# Side-chain substitutions in a minibinder against a Mucorales protein

The target is a prolyl 4-hydroxylase alpha subunit domain-containing protein from Mucorales, and the sequence used here may cover just one domain.

Target sequence: MPSTTSFDLFGDLSQEEQKDLDKRRHHLNKEVGEKISSLSSDPNQRTMAENRLVFSRARSKEMDKPGLHYQLLSQSECQHVLDTCRLETEWTTDRHSAFATTDIPIRNHDQLAFLEKLIKDRLFDELANHYGFNPTDLEFRDIFLVKYSANGQKGLRLHTDGCLFSLTLLISHEHDFQGGGTYYGSIDKVIHLKQGDAAYHAARVMHSGIDITQGERYILVGFVDTVDTIAKDKRANKQMLRN

Starting minibinder, 76 residues: SNKRVDEIIEVFEEYVEGKVDDDKIDQFVLKALQFLASVAGEVTKEWQNQLLLEMIQRFFARNGLDYKKFIAWLNS

The two are predicted to dock like this:
Amino acid sequence: MPSTTSFDLFGDLSQEEQKDLDKRRHHLNKEVGEKISSLSSDPNQRTMAENRLVFSRARSKEMDKPGLHYQLLSQSECQHVLDTCRLETEWTTDRHSAFATTDIPIRNHDQLAFLEKLIKDRLFDELANHYGFNPTDLEFRDIFLVKYSANGQKGLRLHTDGCLFSLTLLISHEHDFQGGGTYYGSIDKVIHLKQGDAAYHAARVMHSGIDITQGERYILVGFVDTVDTIAKDKRANKQMLRN
Amino acid sequence: SNKRVDEIIEVFEEYVEGKVDDDKIDQFVLKALQFLASVAGEVTKEWQNQLLLEMIQRFFARNGLDYKKFIAWLNS
Repeated sequence: MPSTTSFDLFGDLSQEEQKDLDKRRHHLNKEVGEKISSLSSDPNQRTMAENRLVFSRARSKEMDKPGLHYQLLSQSECQHVLDTCRLETEWTTDRHSAFATTDIPIRNHDQLAFLEKLIKDRLFDELANHYGFNPTDLEFRDIFLVKYSANGQKGLRLHTDGCLFSLTLLISHEHDFQGGGTYYGSIDKVIHLKQGDAAYHAARVMHSGIDITQGERYILVGFVDTVDTIAKDKRANKQMLRN
Repeated sequence: SNKRVDEIIEVFEEYVEGKVDDDKIDQFVLKALQFLASVAGEVTKEWQNQLLLEMIQRFFARNGLDYKKFIAWLNS
């Protein structure tokens, strides 16, 4: 590999580099802007790839604020999930390589798998309307339960998610733990949910799970993406297993 | 022109969109392309491809992204 002692791949841009970047951005923004201007204003008249393009370019403070959905699950539905979690023995930390959590998937879990359809039925029309998609564009890439414990994993450091939208649903009752909440960089605030309430956000929003100091906090996390992106990811995962 | 470099950049940008801040992506792409241009007369196209992939690997490490998954994405 050639010497790179004078080259700083991640360093500050020189004045000339900044001019070159601005020129490249201007050209790309013009091309993308013309394409978007040619599209229908109605997400239902666009493909899911076109909807993804429009969303990726709709950068605003308002778009990046987390949304709230009160009582996405009822207290009795949350209690069912809690009862299942407290009996669960298959918690792992190896499902997510970059920002590992203590978690279990729900999709093949006899007691929990029903939640996927239930949450889609209750929330996806709202997500689609809020972010400018057709509801049928969207699917769960992953949906899983996370356990935070004062004696184990207490929180999760600042990160973004590798999907389009994420949701966090509080399963635990508020008095089952001390501390916690989710910090969102877009509003520079911590949100504390009540049992059964959910927050959702664009996956590009920096966020963190604030440490609990006592007890256990169970949340349901959903990663949402477009159907075509999920299909490509599944093909890529199959190729990794063959290698 | 090296079409494989262009293809790798295009897939890279598609893969990281929404996962990393756009400013970080754009700065990385600019610097990666400038570096490749600076060595283009000294290295083969195959070496340029490997240098780009190494720079992408470093970008992924700094941003907590899975390089092996990206390589699978690129080849799919």

The site on the target combines an N-terminal loop rich in hydrophobic side chains (F7, L9, F10, L13) with a series of arginines (R24, R25, R52, R57, R59). It also takes in the loop from H159 to C163 and the helix carrying K232 and D233.

Every complex described here is a computed model, so structures and binding outcomes alike are predictions rather than measurements. Each mutant is built on the current lead and compared with it. At first that is the starting design, which has no reliable placement on the target.

## E54Y and K69E

Combining E54Y in binder helix 3 with K69E in helix 4 lowers predicted affinity. One substitution trades an acid for an aromatic ring and the other reverses a charge. Their effects cannot be separated, and the mutant has no dependable pose to interpret.

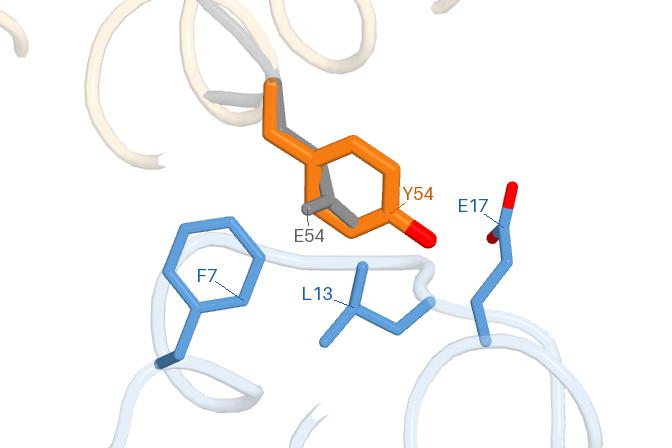
E54Y near target F7, L13 and E17, with the old binder laid onto the new pose, the old side chain gray, the new one orange and target residues blue. Dashes in these pictures mark polar contacts in a single prediction; the discussion ignores those that don't recur across predictions.

## A72F

A72F, in binder helix 4, ranks lower than the starting design. A phenyl ring needs much more room than alanine's methyl group, but the placement is too uncertain to blame crowding.

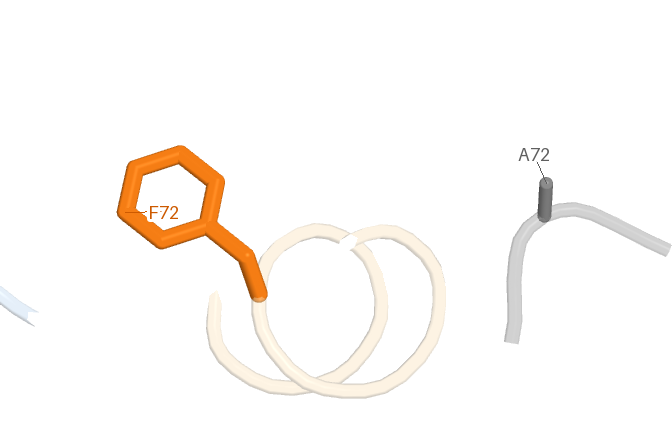
A72F, with the old binder laid onto the new pose and no target residue close enough to draw.

## G64I

G64I is predicted to diminish binding. This glycine lies in the loop between binder helices 3 and 4, where a branched side chain could restrict the backbone. No trustworthy contacts are available to test that idea.

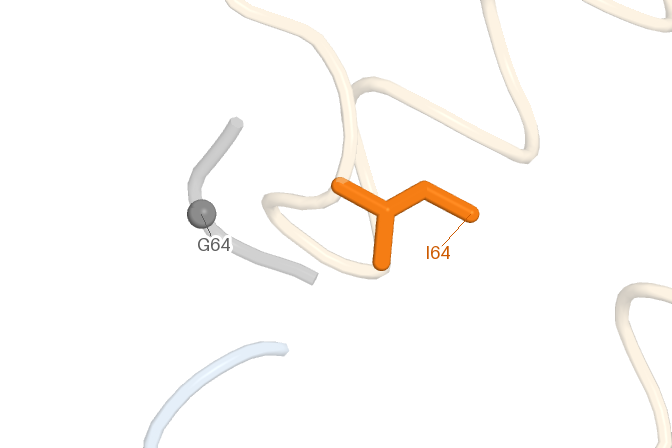
G64I, with the old binder superimposed on the new pose and no target residue in drawing range.

## E17S and S76K

The mutant carrying E17S, in the loop after binder helix 1, and S76K, at the C-terminus, is expected to be a weaker binder. Both make the binder more positive, which might suit an arginine-rich site poorly, although the binding mode remains unresolved.

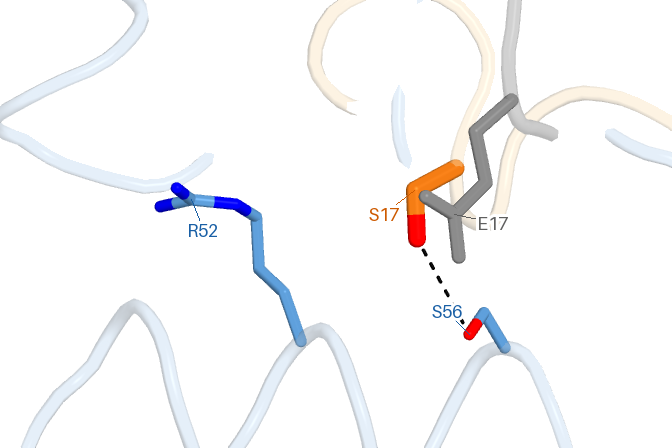
E17S with target R52 and S56.

## G64L

With G64L in the binder loop, predicted affinity is lower, and the pose is still uncertain. Leucine and isoleucine both fare worse than glycine, suggesting that this turn prefers a small, flexible residue.

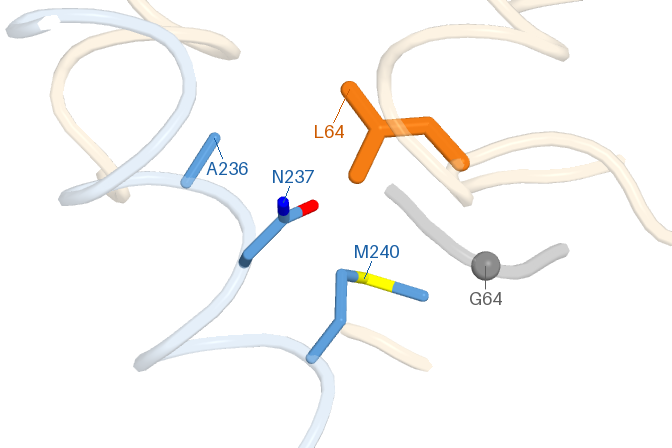
G64L near target A236, N237 and M240, with the old binder laid onto the new pose.

## K19I

K19I ranks lower. It replaces a flexible, positive side chain with a branched hydrocarbon in the loop before binder helix 2. Neither version docks convincingly, so the cause is unclear.

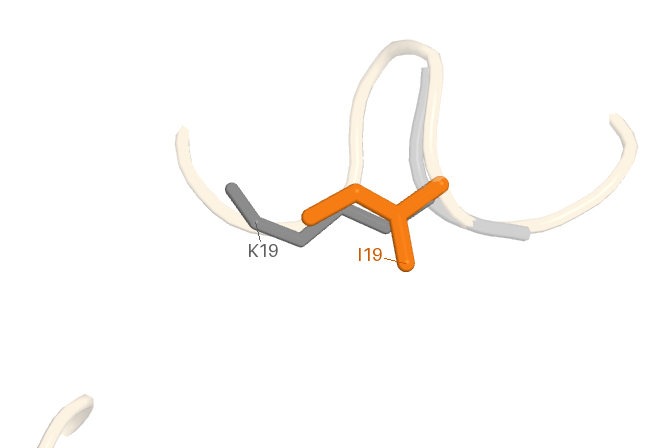
K19I, with the old binder overlaid on the new pose and no target residue near enough to show.

## F28L

F28L, in binder helix 2, is predicted to weaken binding, leaving the starting design as the current lead. Leucine stays hydrophobic but gives up the ring's broad surface. Without a settled pose, the loss cannot be traced to any contact.

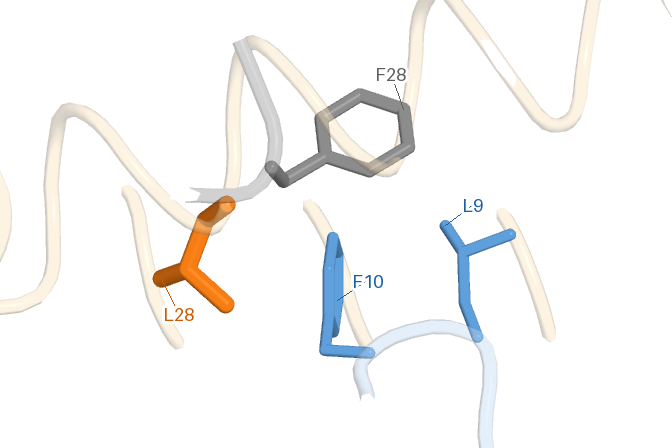
F28L with target L9 and F10.

## N63Y

N63Y, at the end of binder helix 3, is predicted to boost binding. The complex now has a well-defined pose, in which binder Y63 makes a backbone hydrogen bond with target T160. The larger ring may help seat the helix against this target loop, since a backbone bond alone does not explain a preference for tyrosine. This mutant becomes the current lead.

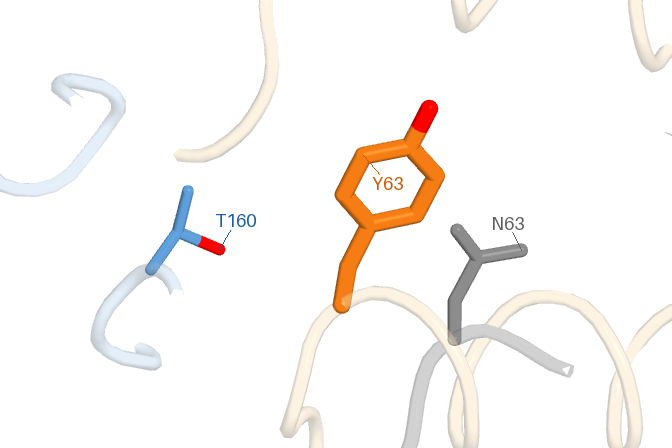
N63Y with target T160.

## D26N and V29A

Together, D26N and V29A in binder helix 2 lower predicted affinity. In the lead, binder D26 forms a salt bridge with target R25, and binder V29 rests against target R24. After substitution, N26 only grazes target L21, R24 and L28, while A29 hardly reaches R24.

Binder D23 takes over the pairing with R25, but binder E17 loses its salt bridge to target R52. Lost charge and reduced packing are both plausible costs, and neither substitution is kept.

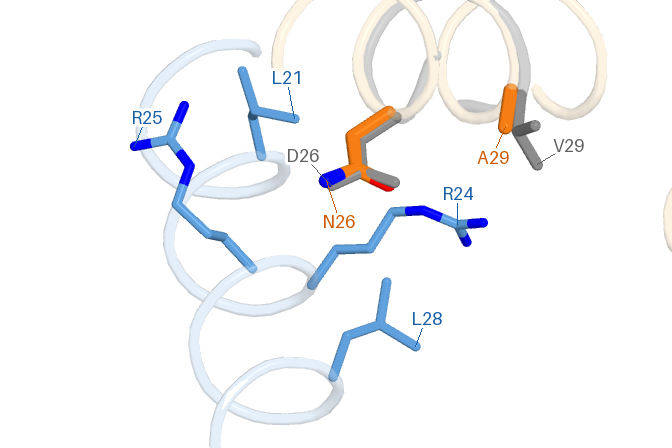
D26N and V29A with target L21, R24, R25 and L28.

## R62H

Predicted affinity is far higher with R62H in binder helix 3. Both arginine and histidine lie against target F10, so the direct contact does little to explain the size of the gain. A compact, mostly neutral ring may suit that phenylalanine better than a long cation does.

Elsewhere, binder K19 gains a backbone hydrogen bond to target T160, and binder Y63 settles against target M206. Salt bridges from binder E17 to target R52 and from binder K19 to target D225 are lost. R62H joins N63Y in the current lead.

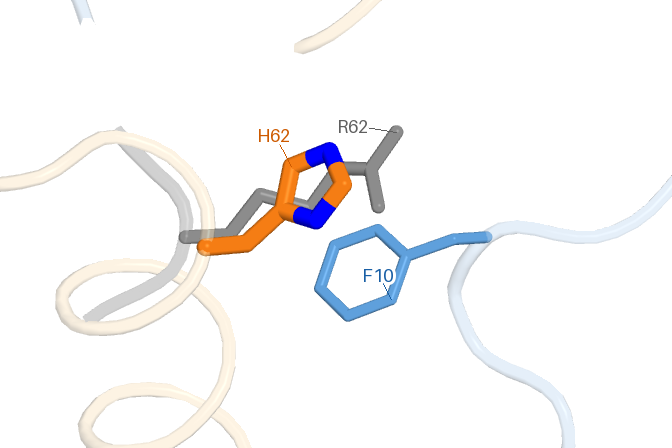
R62H with target F10.

## W73F

W73F, in binder helix 4, is expected to give a weaker binder. Tryptophan covers target T229, K232 and D233 and donates a hydrogen bond to D233, whereas phenylalanine retains only the K232 contact. The smaller ring and missing NH probably account for the decline, and W73 stays.

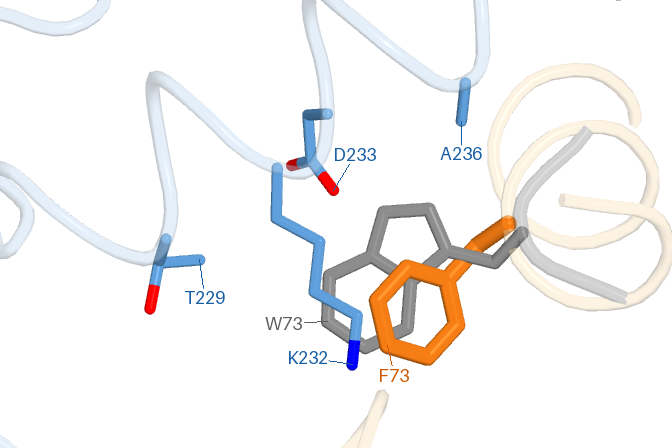
W73F with target T229, K232, D233 and A236.

## D22Q and L65D

Pairing D22Q in binder helix 2 with L65D in the loop after helix 3 gives a mutant that ranks higher. Binder D22 forms salt bridges with target R57 and R59, while Q22 lies along R57 and hydrogen bonds to it. Binder L65 only brushes target T160 through G162, whereas D65 sits against G162.

Binder D23 now pairs with target R59, and binder E17 regains target R52 and adds contact with L53. These gains may outweigh the loss of binder K19's bond to target T160 and of packing by binder D26 and W73 against target R25 and D233, respectively. Neither substitution can be credited alone, and both enter the current lead.

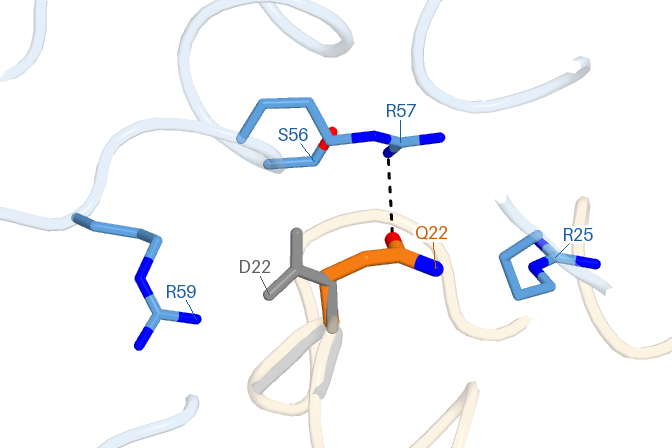
D22Q with target R25, S56, R57 and R59.

## K31D

K31D, in binder helix 2, is predicted to diminish binding sharply. The lysine lies across target F7, L9 and L13 and hydrogen bonds to the backbone of target D8 and G11. Aspartate, short and unable to donate those bonds, merely skims target F10.

The binder shifts, and its Q27 loses contact with target G11 and L13. New contacts, including binder K19 with target D225 and binder F35 with target F10, apparently cannot compensate. K31 seems to anchor the target's N-terminal loop and is retained.

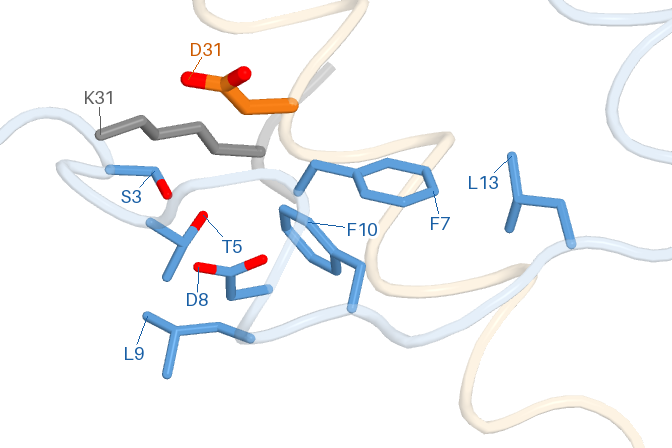
K31D with target S3, T5, F7, D8, L9, F10 and L13.

## K19G and Q22W

The combination of K19G in the binder's first loop and Q22W in helix 2 ranks far lower. In the lead, binder K19 touches target G162 and C163, despite the nearby positive charge of target R141, and binder Q22 engages target R57. The mutant can no longer be placed reliably. A looser loop, an oversized ring or both could be responsible.

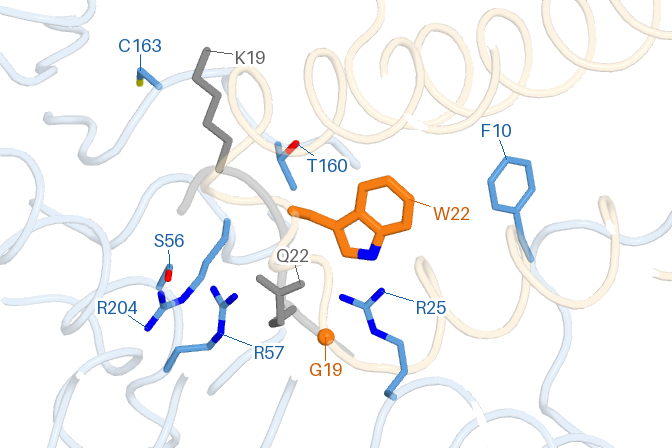
K19G and Q22W laid onto the earlier design's pose, with target F10, R25, S56, R57, T160, C163 and R204.

## Q34L and W73F

With Q34L in binder helix 2 and W73F in helix 4, predicted affinity is much lower. Either residue at position 34 makes only glancing contact with target E17 and D20. Binder F73 still meets target K232 but cannot hydrogen bond to D233. Binder Q27 also loses its bond to target G11, and binder K69 loses its packing against target D233 and its proximity to R141.

The drop exceeds that of W73F alone, but the lead has changed in between, so the difference cannot be assigned to Q34L.

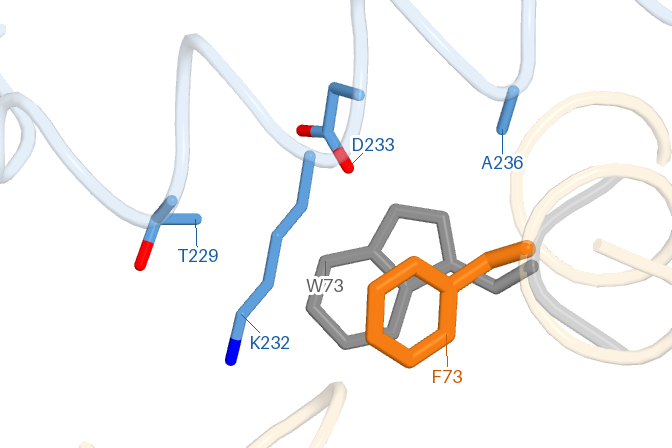
W73F beside target T229, K232, D233 and A236.

## W73D and N75H

W73D with N75H, both in binder helix 4, is expected to make a far weaker binder. In the lead, binder W73 contacts target K232 and hydrogen bonds to D233, while binder N75 scarcely reaches target Q239. The mutant has no credible pose. Replacing the indole with an acid near target D233 is a plausible cause, though N75H may contribute.

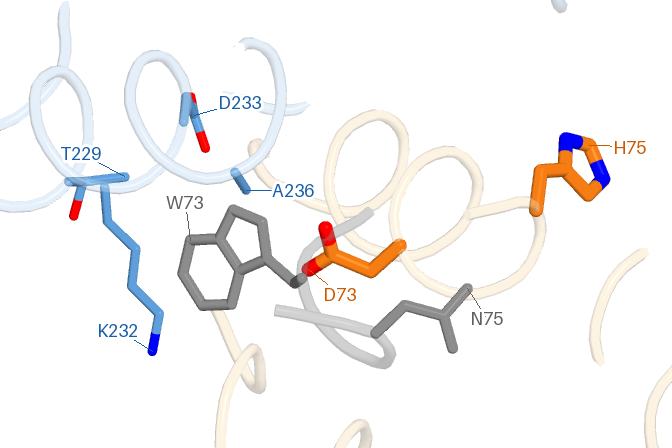
W73D and N75H laid onto the earlier design's pose, with target T229, K232, D233 and A236.

## N49D

N49D, in binder helix 3, leaves predicted affinity essentially unchanged. Neither side chain holds a consistent contact with the target, which fits the neutral result. A salt bridge appears between binder D21 and target R59 without evident benefit, and the substitution is not carried forward.

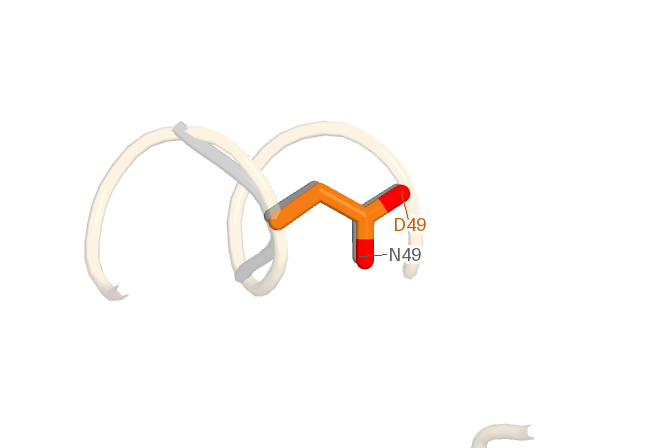
N49D, with no target residue close enough to draw.

## E14D

E14D, in binder helix 1, ranks about level with the current lead. Glutamate reaches target K232 to form a salt bridge, while the shorter aspartate makes no lasting contact. That bridge therefore seems to contribute little. The lead keeps E14.

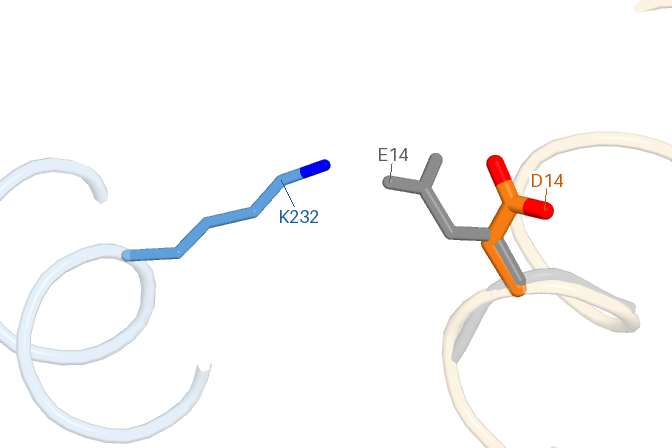
E14D with target K232.

## The highest-ranked design

The best design carries D22Q, R62H, N63Y and L65D. Its predicted affinity is far higher than that of the start, and its interface is modelled with confidence.

Final sequence: SNKRVDEIIEVFEEYVEGKVDQDKIDQFVLKALQFLASVAGEVTKEWQNQLLLEMIQRFFAHYGDDYKKFIAWLNS

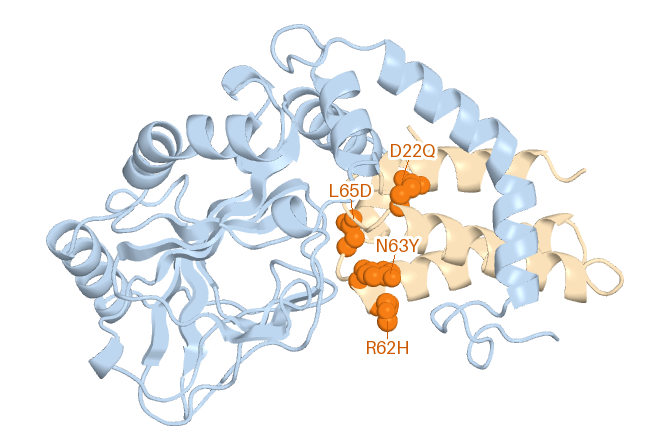
The whole final complex, with the target pale blue, the binder pale orange and side chains that differ from the start as orange spheres.

## What this target wants from a binder

At the target's N-terminal loop, the predictions favor a lysine at binder position 31, which offers both a hydrocarbon stem and a tip that donates hydrogen bonds to the backbone. They prefer histidine to arginine at binder position 62, against target F10, and tyrosine to asparagine at 63, beside target T160 and M206. At binder position 73 they favor tryptophan, whose ring rests on target K232 while bonding to D233.

Facing the target's arginines, the favored surface is acidic and polar, with binder E17, D23 and D26 forming salt bridges. Binder Q22 and D65 are supported only as a pair, as is keeping D26 and V29. Salt bridges are not equally valuable, since the one from binder E14 can go with little predicted effect.

The models argue against an acid at binder position 31, a smaller replacement for W73 and bulky aliphatic residues at G64. They also favor leaving binder K19 and F28 in place, though the structural reasons there are less certain.